Interviewer: A phenylalanine on a strand, beside a helical surface, marks this site on an ABM domain-containing protein.

The target is: MSNQVFNTVKVQAAPGCSDELGKQLQKIVDTLRELPGCDSYMVDRCPEDDTRWTVSAHWQSEAAMQAHFNCPEVQGFIGLIDSRLANAVDFNSFPIV

The starting nanobody, numbered sequentially like the target, is: QLQLVESGGGLVQAGGSLRLSCTASGFILAMGWFRQGPGKEREFVASIRWTGGITYYADSVKGRFTISRDNAKNTLYLQMNSLKSEDTAVYYCATFRAITLGYPGESDVNYWGKGTRVTVSS

Modelled complex:
Amino acid sequence: MSNQVFNTVKVQAAPGCSDELGKQLQKIVDTLRELPGCDSYMVDRCPEDDTRWTVSAHWQSEAAMQAHFNCPEVQGFIGLIDSRLANAVDFNSFPIV
Amino acid sequence: QLQLVESGGGLVQAGGSLRLSCTASGFILAMGWFRQGPGKEREFVASIRWTGGITYYADSVKGRFTISRDNAKNTLYLQMNSLKSEDTAVYYCATFRAITLGYPGESDVNYWGKGTRVTVSS
């Protein structure tokens, strides 16, 4: 049963960039996983569409999840668009922040 | 639960200026302004990414409007100069859930403000 406090980041790879995107997502996640209150932070490639990636994290508390959104390392996901590895980045959380 | 509060609307003569502001709570990926004029569909005005400050403008406002933000206050601004009667509209603040390489559309918006009215008299 999943933790009730979680966030996802869905990322669409730019053409030809999906393998490199996955490597960069893992580097970002490895940093974020160390933040206080993080139970897990994982990177998964969509089995039906290998250009789509889902990053998901579970948190001990809403306060821990909200604090991590203020960390500059979260901006690494948006930087994937600037580096042209990704065409779209989509954030969700529960509870909604 | 997240709420957006616009302010700064009002009545101004053509050629004049107004500054709109919008305060948000919580995590912000990008914010922007849309507007709806009398009898028209709501249209994109401008957007800004919260980190890096990359901006997009509708052609109709380029060179006259400037979007900006204050990350510490979670506040979005729209400086509107050289106002024309065609700029008369209700202006809506919006937050975006998703970032793409182009203009964000209404489908990318997750929260809307209540709107602030701008009237430009000739």

How do they meet?

Designer: The binder pairs its backbone with that strand and rests side chains against the helices. All structures and outcomes here are computed, and none is confirmed by experiment.

Interviewer: What happens with binder Phe27 to Leu and Leu29 to Asp?

Designer: The design underperforms the start in silico. Originally, Phe27 touches target Phe69, and Leu29 meets target Ile78 and Phe91. No reliable pose emerges afterwards, though a charge plausibly suits that greasy patch poorly.

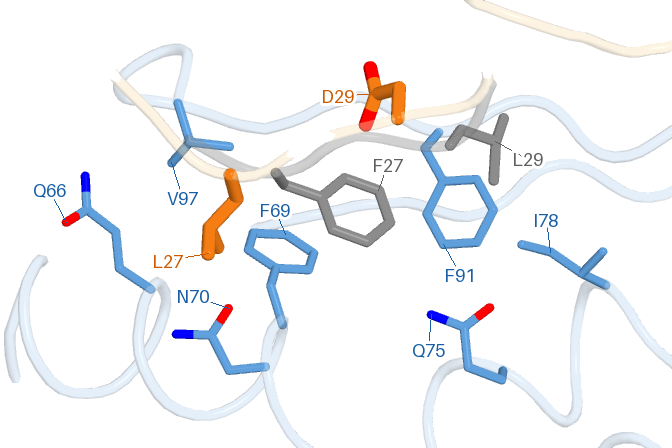
Phe27 to Leu and Leu29 to Asp are overlaid on the earlier pose, with old side chains gray, new ones orange, and target residues, including Phe69, Ile78 and Phe91, blue. Throughout, dashed lines are the polar contacts of just the one model drawn; the description keeps to bonds found in a majority of the models.

Interviewer: And Leu29 to Gly with Thr51 to Ile?

Designer: Predicted binding is worse. Glycine removes the hydrophobic side chain, and isoleucine cannot make threonine's hydrogen bond to target Gln75. Either could matter, but the new pose is uncertain.

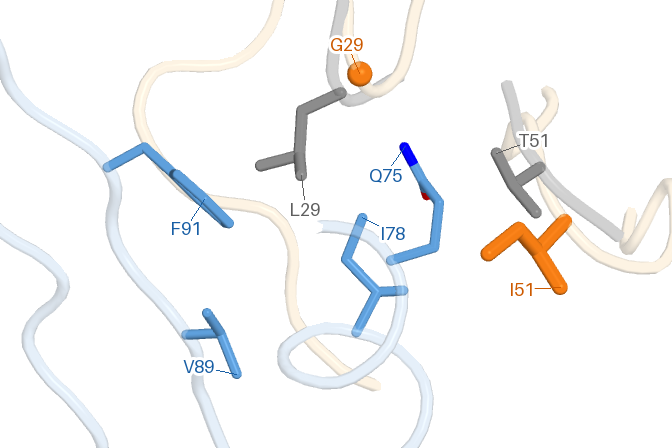
Leu29 to Gly and Thr51 to Ile, overlaid on the earlier pose near target Gln75, Ile78 and Phe91.

Interviewer: Suppose Thr51 to Ile accompanies Arg97 to Ser?

Designer: That underperforms in silico too. Binder Arg97 forms a salt bridge with target Asp90 and a backbone hydrogen bond with target Phe91. Serine lacks the charge for that bridge, and the design cannot be placed confidently.

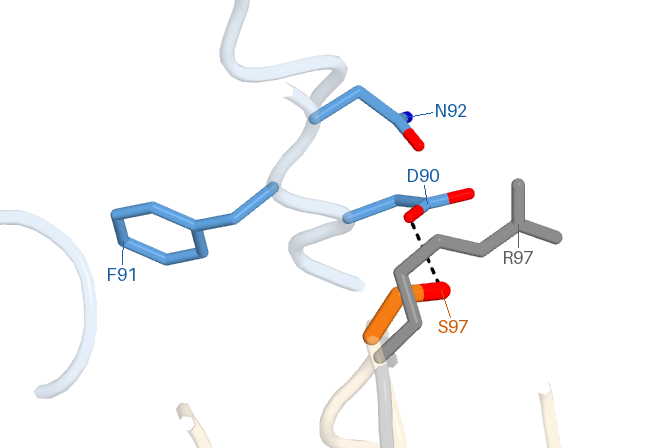
Arg97 to Ser, beside target Asp90, Phe91 and Asn92.

Interviewer: What about Arg97 to Ser, Ile99 to Asn and Leu101 to Trp?

Designer: It is predicted to bind worse, so the start remains the running best. Beforehand, Ile99 pairs backbones with target Val89, and Leu101 leans on target Ile81. Without a dependable new pose, the cause stays open.

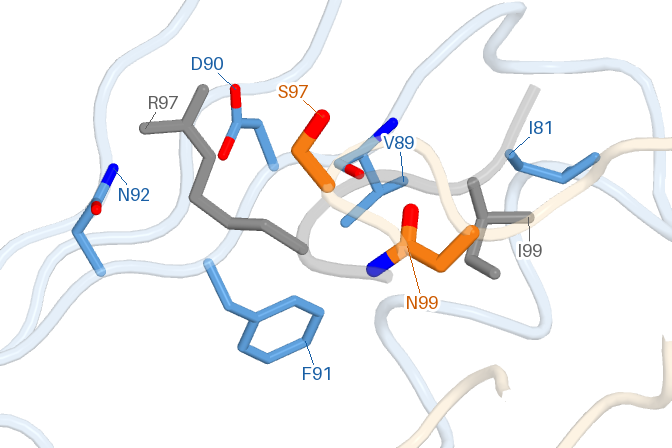
Arg97 to Ser and Ile99 to Asn, overlaid on the earlier pose along target Val89, Asp90 and Phe91.

Interviewer: How does Ala98 to Arg fare?

Designer: It far outperforms the start in silico and becomes the running best. Both side chains lie against target Asp90, and binder Leu101 now also reaches target Arg84. A positive charge near the aspartate probably helps, although no new salt bridge appears.

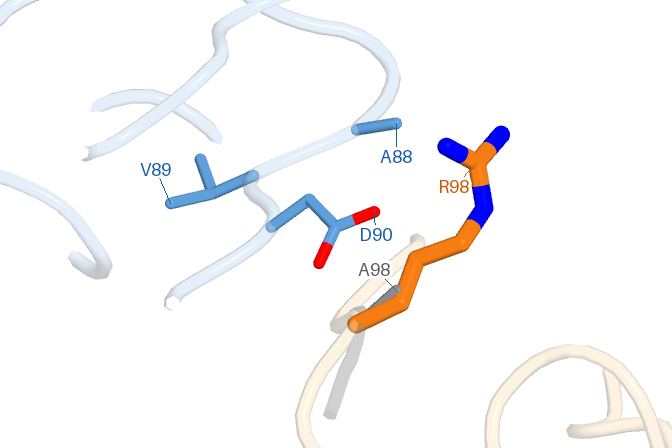
Ala98 to Arg, beside target Ala88, Val89 and Asp90.

Interviewer: And Asn110 to Gly with Tyr111 to Leu?

Designer: Predicted binding is better, and both carry forward. Position 110 has no steady target contact either way, while leucine gives up tyrosine's packing against target Val97 and its hydrogen bond to that backbone. The contacts don't explain the gain.

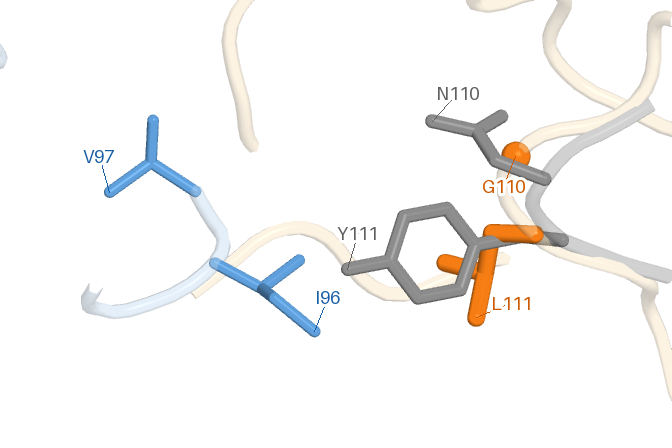
Asn110 to Gly and Tyr111 to Leu, with target Ile96 and Val97.

Interviewer: What of Arg97 to Tyr and Ile99 to Leu?

Designer: The pair heavily underperforms the running best in silico. Tyrosine touches target Asp90 and Phe94 but forfeits the salt bridge, and binder Arg49 slips off target Ile78. Leucine retains isoleucine's contacts and both backbone bonds survive, so the lost charge is the likelier cause.

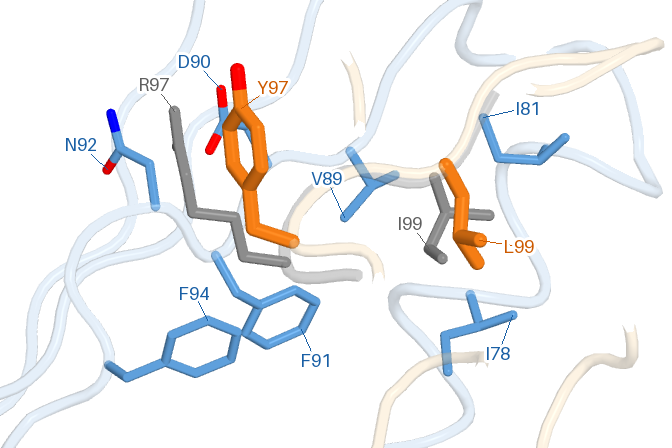
Arg97 to Tyr and Ile99 to Leu, near target Ile78, Asp90 and Phe94.

Interviewer: Leu29 to Gly with Arg49 to Ser?

Designer: This design is predicted to bind far worse. Glycine leaves target Phe91 and only grazes Ile78, while serine loses arginine's contact with Ile78 and its salt bridge to target Asp82. A new contact between binder Trp50 and target Gln75 apparently cannot compensate.

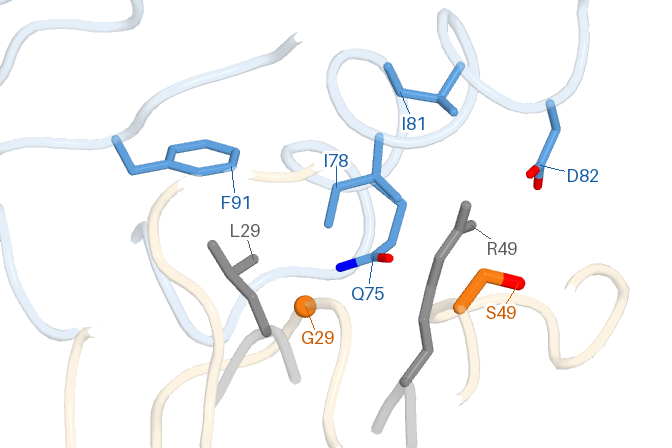
Leu29 to Gly and Arg49 to Ser, near target Ile78, Asp82 and Phe91.

Interviewer: What does Leu101 to Asp do?

Designer: It roughly ties in silico and isn't kept. Contacts with target Ile81 and Arg84 give way to packing and a backbone hydrogen bond with target Asn87, perhaps an even trade.

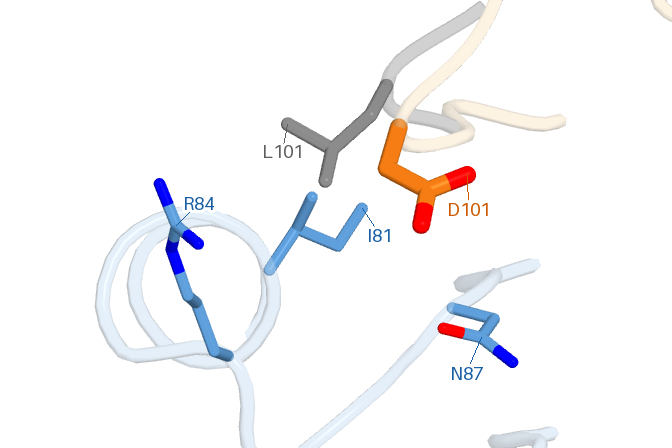
Leu101 to Asp, among target Ile81, Arg84 and Asn87.

Interviewer: How about Ile99 to Phe, Pro104 to Tyr and Gly105 to Ser?

Designer: Together they underperform in silico. Phenylalanine keeps isoleucine's contacts and adds target Phe91, and binder Phe27 gains target Asn70. Positions 104 and 105 make no lasting target contact, but replacing proline and glycine may disturb the loop's shape.

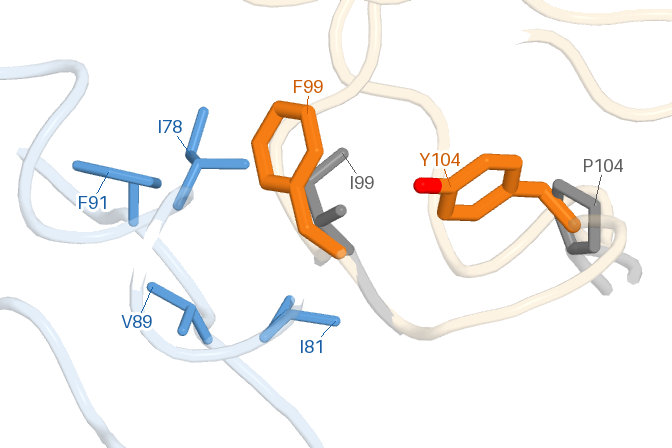
Ile99 to Phe and Pro104 to Tyr, with target Ile78, Val89 and Phe91.

Interviewer: And Arg97 to Lys?

Designer: Predicted binding is about unchanged, so arginine stays. Lysine preserves the salt bridge to target Asp90 and the backbone bond to target Phe91, suggesting that either positive side chain serves.

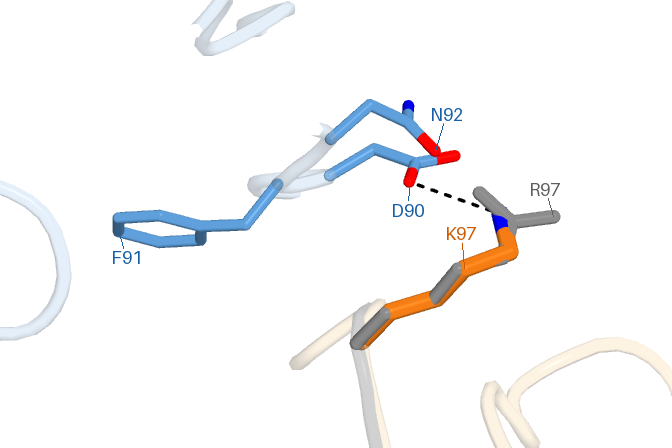
Arg97 to Lys, beside target Asp90, Phe91 and Asn92.

Interviewer: What about Arg49 to Met?

Designer: It underperforms sharply in silico. Methionine still touches target Ile78, and binder Phe27 picks up target Asn70, but the salt bridge to target Asp82 disappears. This lone substitution suggests that hydrophobic contact cannot replace the charge pair.

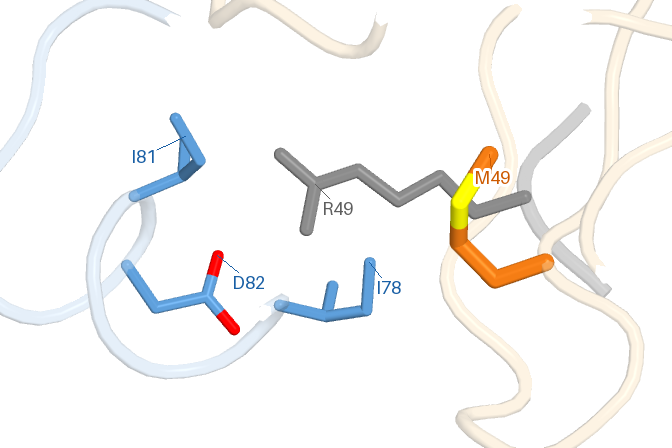
Arg49 to Met, near target Ile78, Ile81 and Asp82.

Interviewer: Take Phe27 to Tyr, Arg49 to Lys and Arg98 to Lys.

Designer: Predicted binding is much worse. Their respective contacts with target Phe69, Asp82 and Asp90 persist, salt bridge included, though Lys49 loses target Ile78. Arginine's shape may matter, or tyrosine's hydroxyl may fit poorly; the contacts don't settle it.

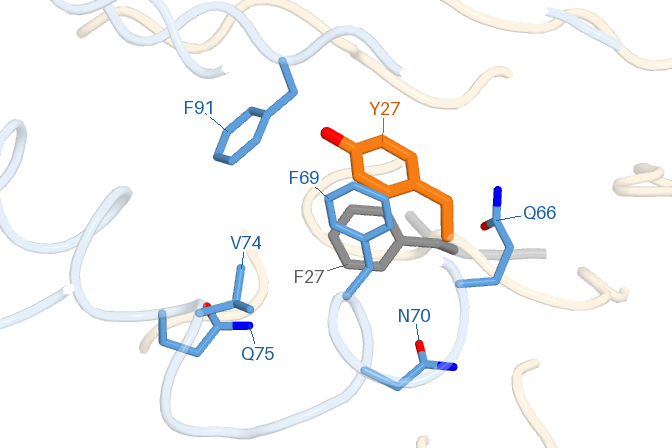
Phe27 to Tyr, near target Phe69, Asn70 and Val74.

Interviewer: And Ile99 to Phe with Tyr103 to Glu?

Designer: This outperforms the running best in silico and replaces it. Phenylalanine again adds target Phe91 to its Ile78 and Val89 contacts, while position 103 has no steady partner before or after. Since Phe99 also appears in an underperforming design, its companions seem to matter.

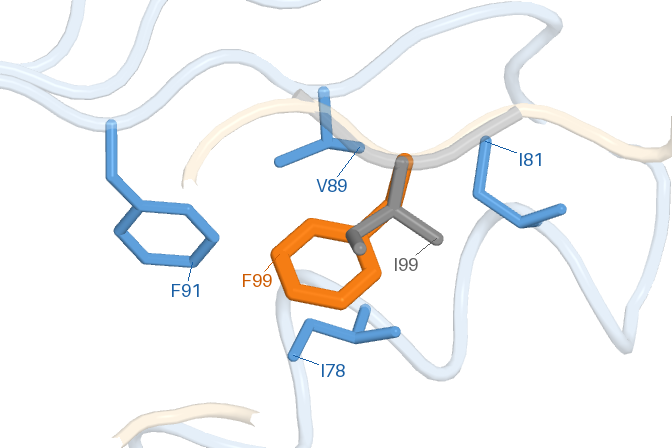
Ile99 to Phe, among target Ile78, Val89 and Phe91.

Interviewer: What comes of Leu29 to Phe and Arg49 to Trp?

Designer: They are predicted to bind far worse. Position 29 extends from target Phe91 alone to Phe69, Val74 and Ile78 as well. Tryptophan keeps target Ile78 but loses the Asp82 salt bridge, which probably outweighs the added packing.

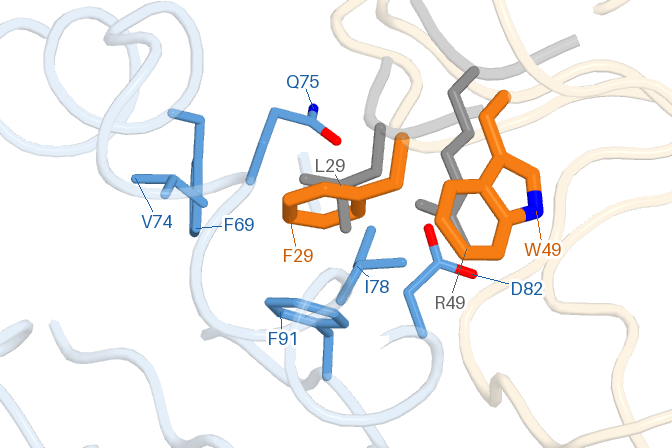
Leu29 to Phe and Arg49 to Trp, near target Phe69, Ile78, Asp82 and Phe91.

Interviewer: How about Leu29 to Trp, Gly52 to Asp and Gly105 to Thr?

Designer: The design is predicted to bind better, and all three are kept. Tryptophan spreads beyond target Phe91 across Phe69, Val74 and Ile78. Position 52, previously without a steady contact, brings a like charge near target Asp82, while 105 remains unengaged. The broader packing may drive the gain, but it isn't isolated.

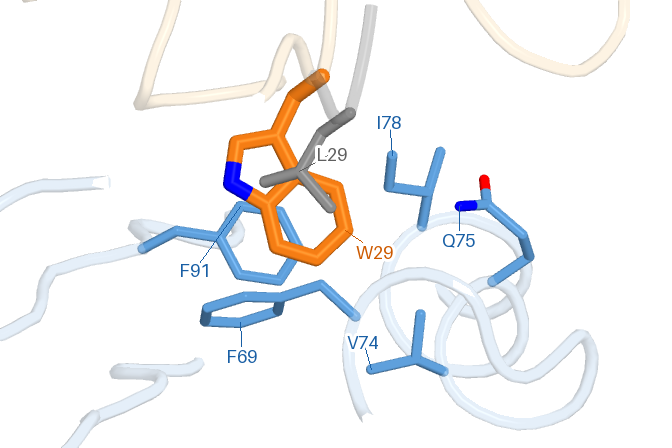
Leu29 to Trp, among target Phe69, Val74, Ile78 and Phe91.

Interviewer: And Trp29 to Phe, Arg98 to Leu and Phe99 to Ile?

Designer: In silico, that underperforms by a wide margin. Position 29 loses target Val74 and Ile78, position 99 also loses Ile78, and leucine meets target Asp90 without a positive charge. Binder Phe27 gains target Asn70, but thinner packing and lost attraction plausibly cost more.

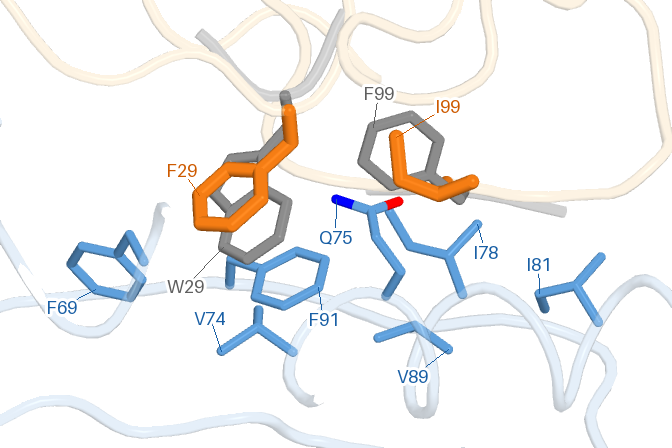
Trp29 to Phe and Phe99 to Ile, near target Val74, Ile78 and Phe91.

Interviewer: Which design ranks highest overall?

Designer: The one carrying Trp29, Asp52, Arg98, Phe99, Glu103, Thr105, Gly110 and Leu111, which is predicted to bind far better than the start, with a confidently modelled interface.

Its sequence is: QLQLVESGGGLVQAGGSLRLSCTASGFIWAMGWFRQGPGKEREFVASIRWTDGITYYADSVKGRFTISRDNAKNTLYLQMNSLKSEDTAVYYCATFRRFTLGEPTESDVGLWGKGTRVTVSS

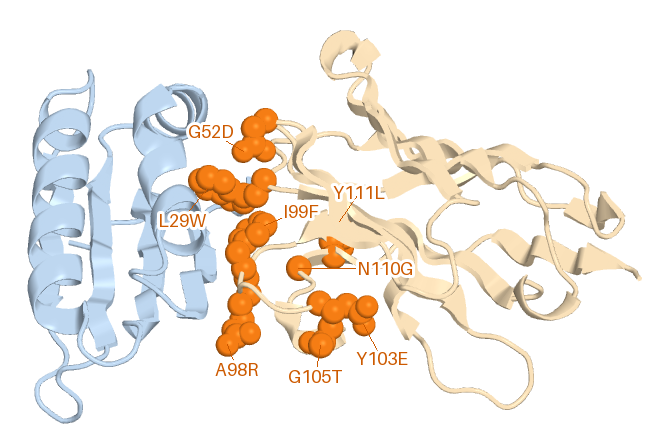
The whole complex, with the target pale blue, the binder pale orange and side chains differing from the start as orange spheres.

Interviewer: What does this target want from a binder?

Designer: The predictions favor aromatic side chains at binder positions 27, 29 and 99, covering target Phe69, Val74, Ile78 and Phe91, with the backbones of 97 and 99 paired to the target strand. They also favor positive charge facing the target's aspartates: Arg49 for Asp82, and Arg98 plus arginine or lysine at 97 for Asp90. Binder Thr51 keeps its hydrogen bond to target Gln75, while position 101 tolerates leucine or aspartate. They disfavor designs with glycine or aspartate at 29, and those that neutralize 49 or 97, even when extra packing appears elsewhere.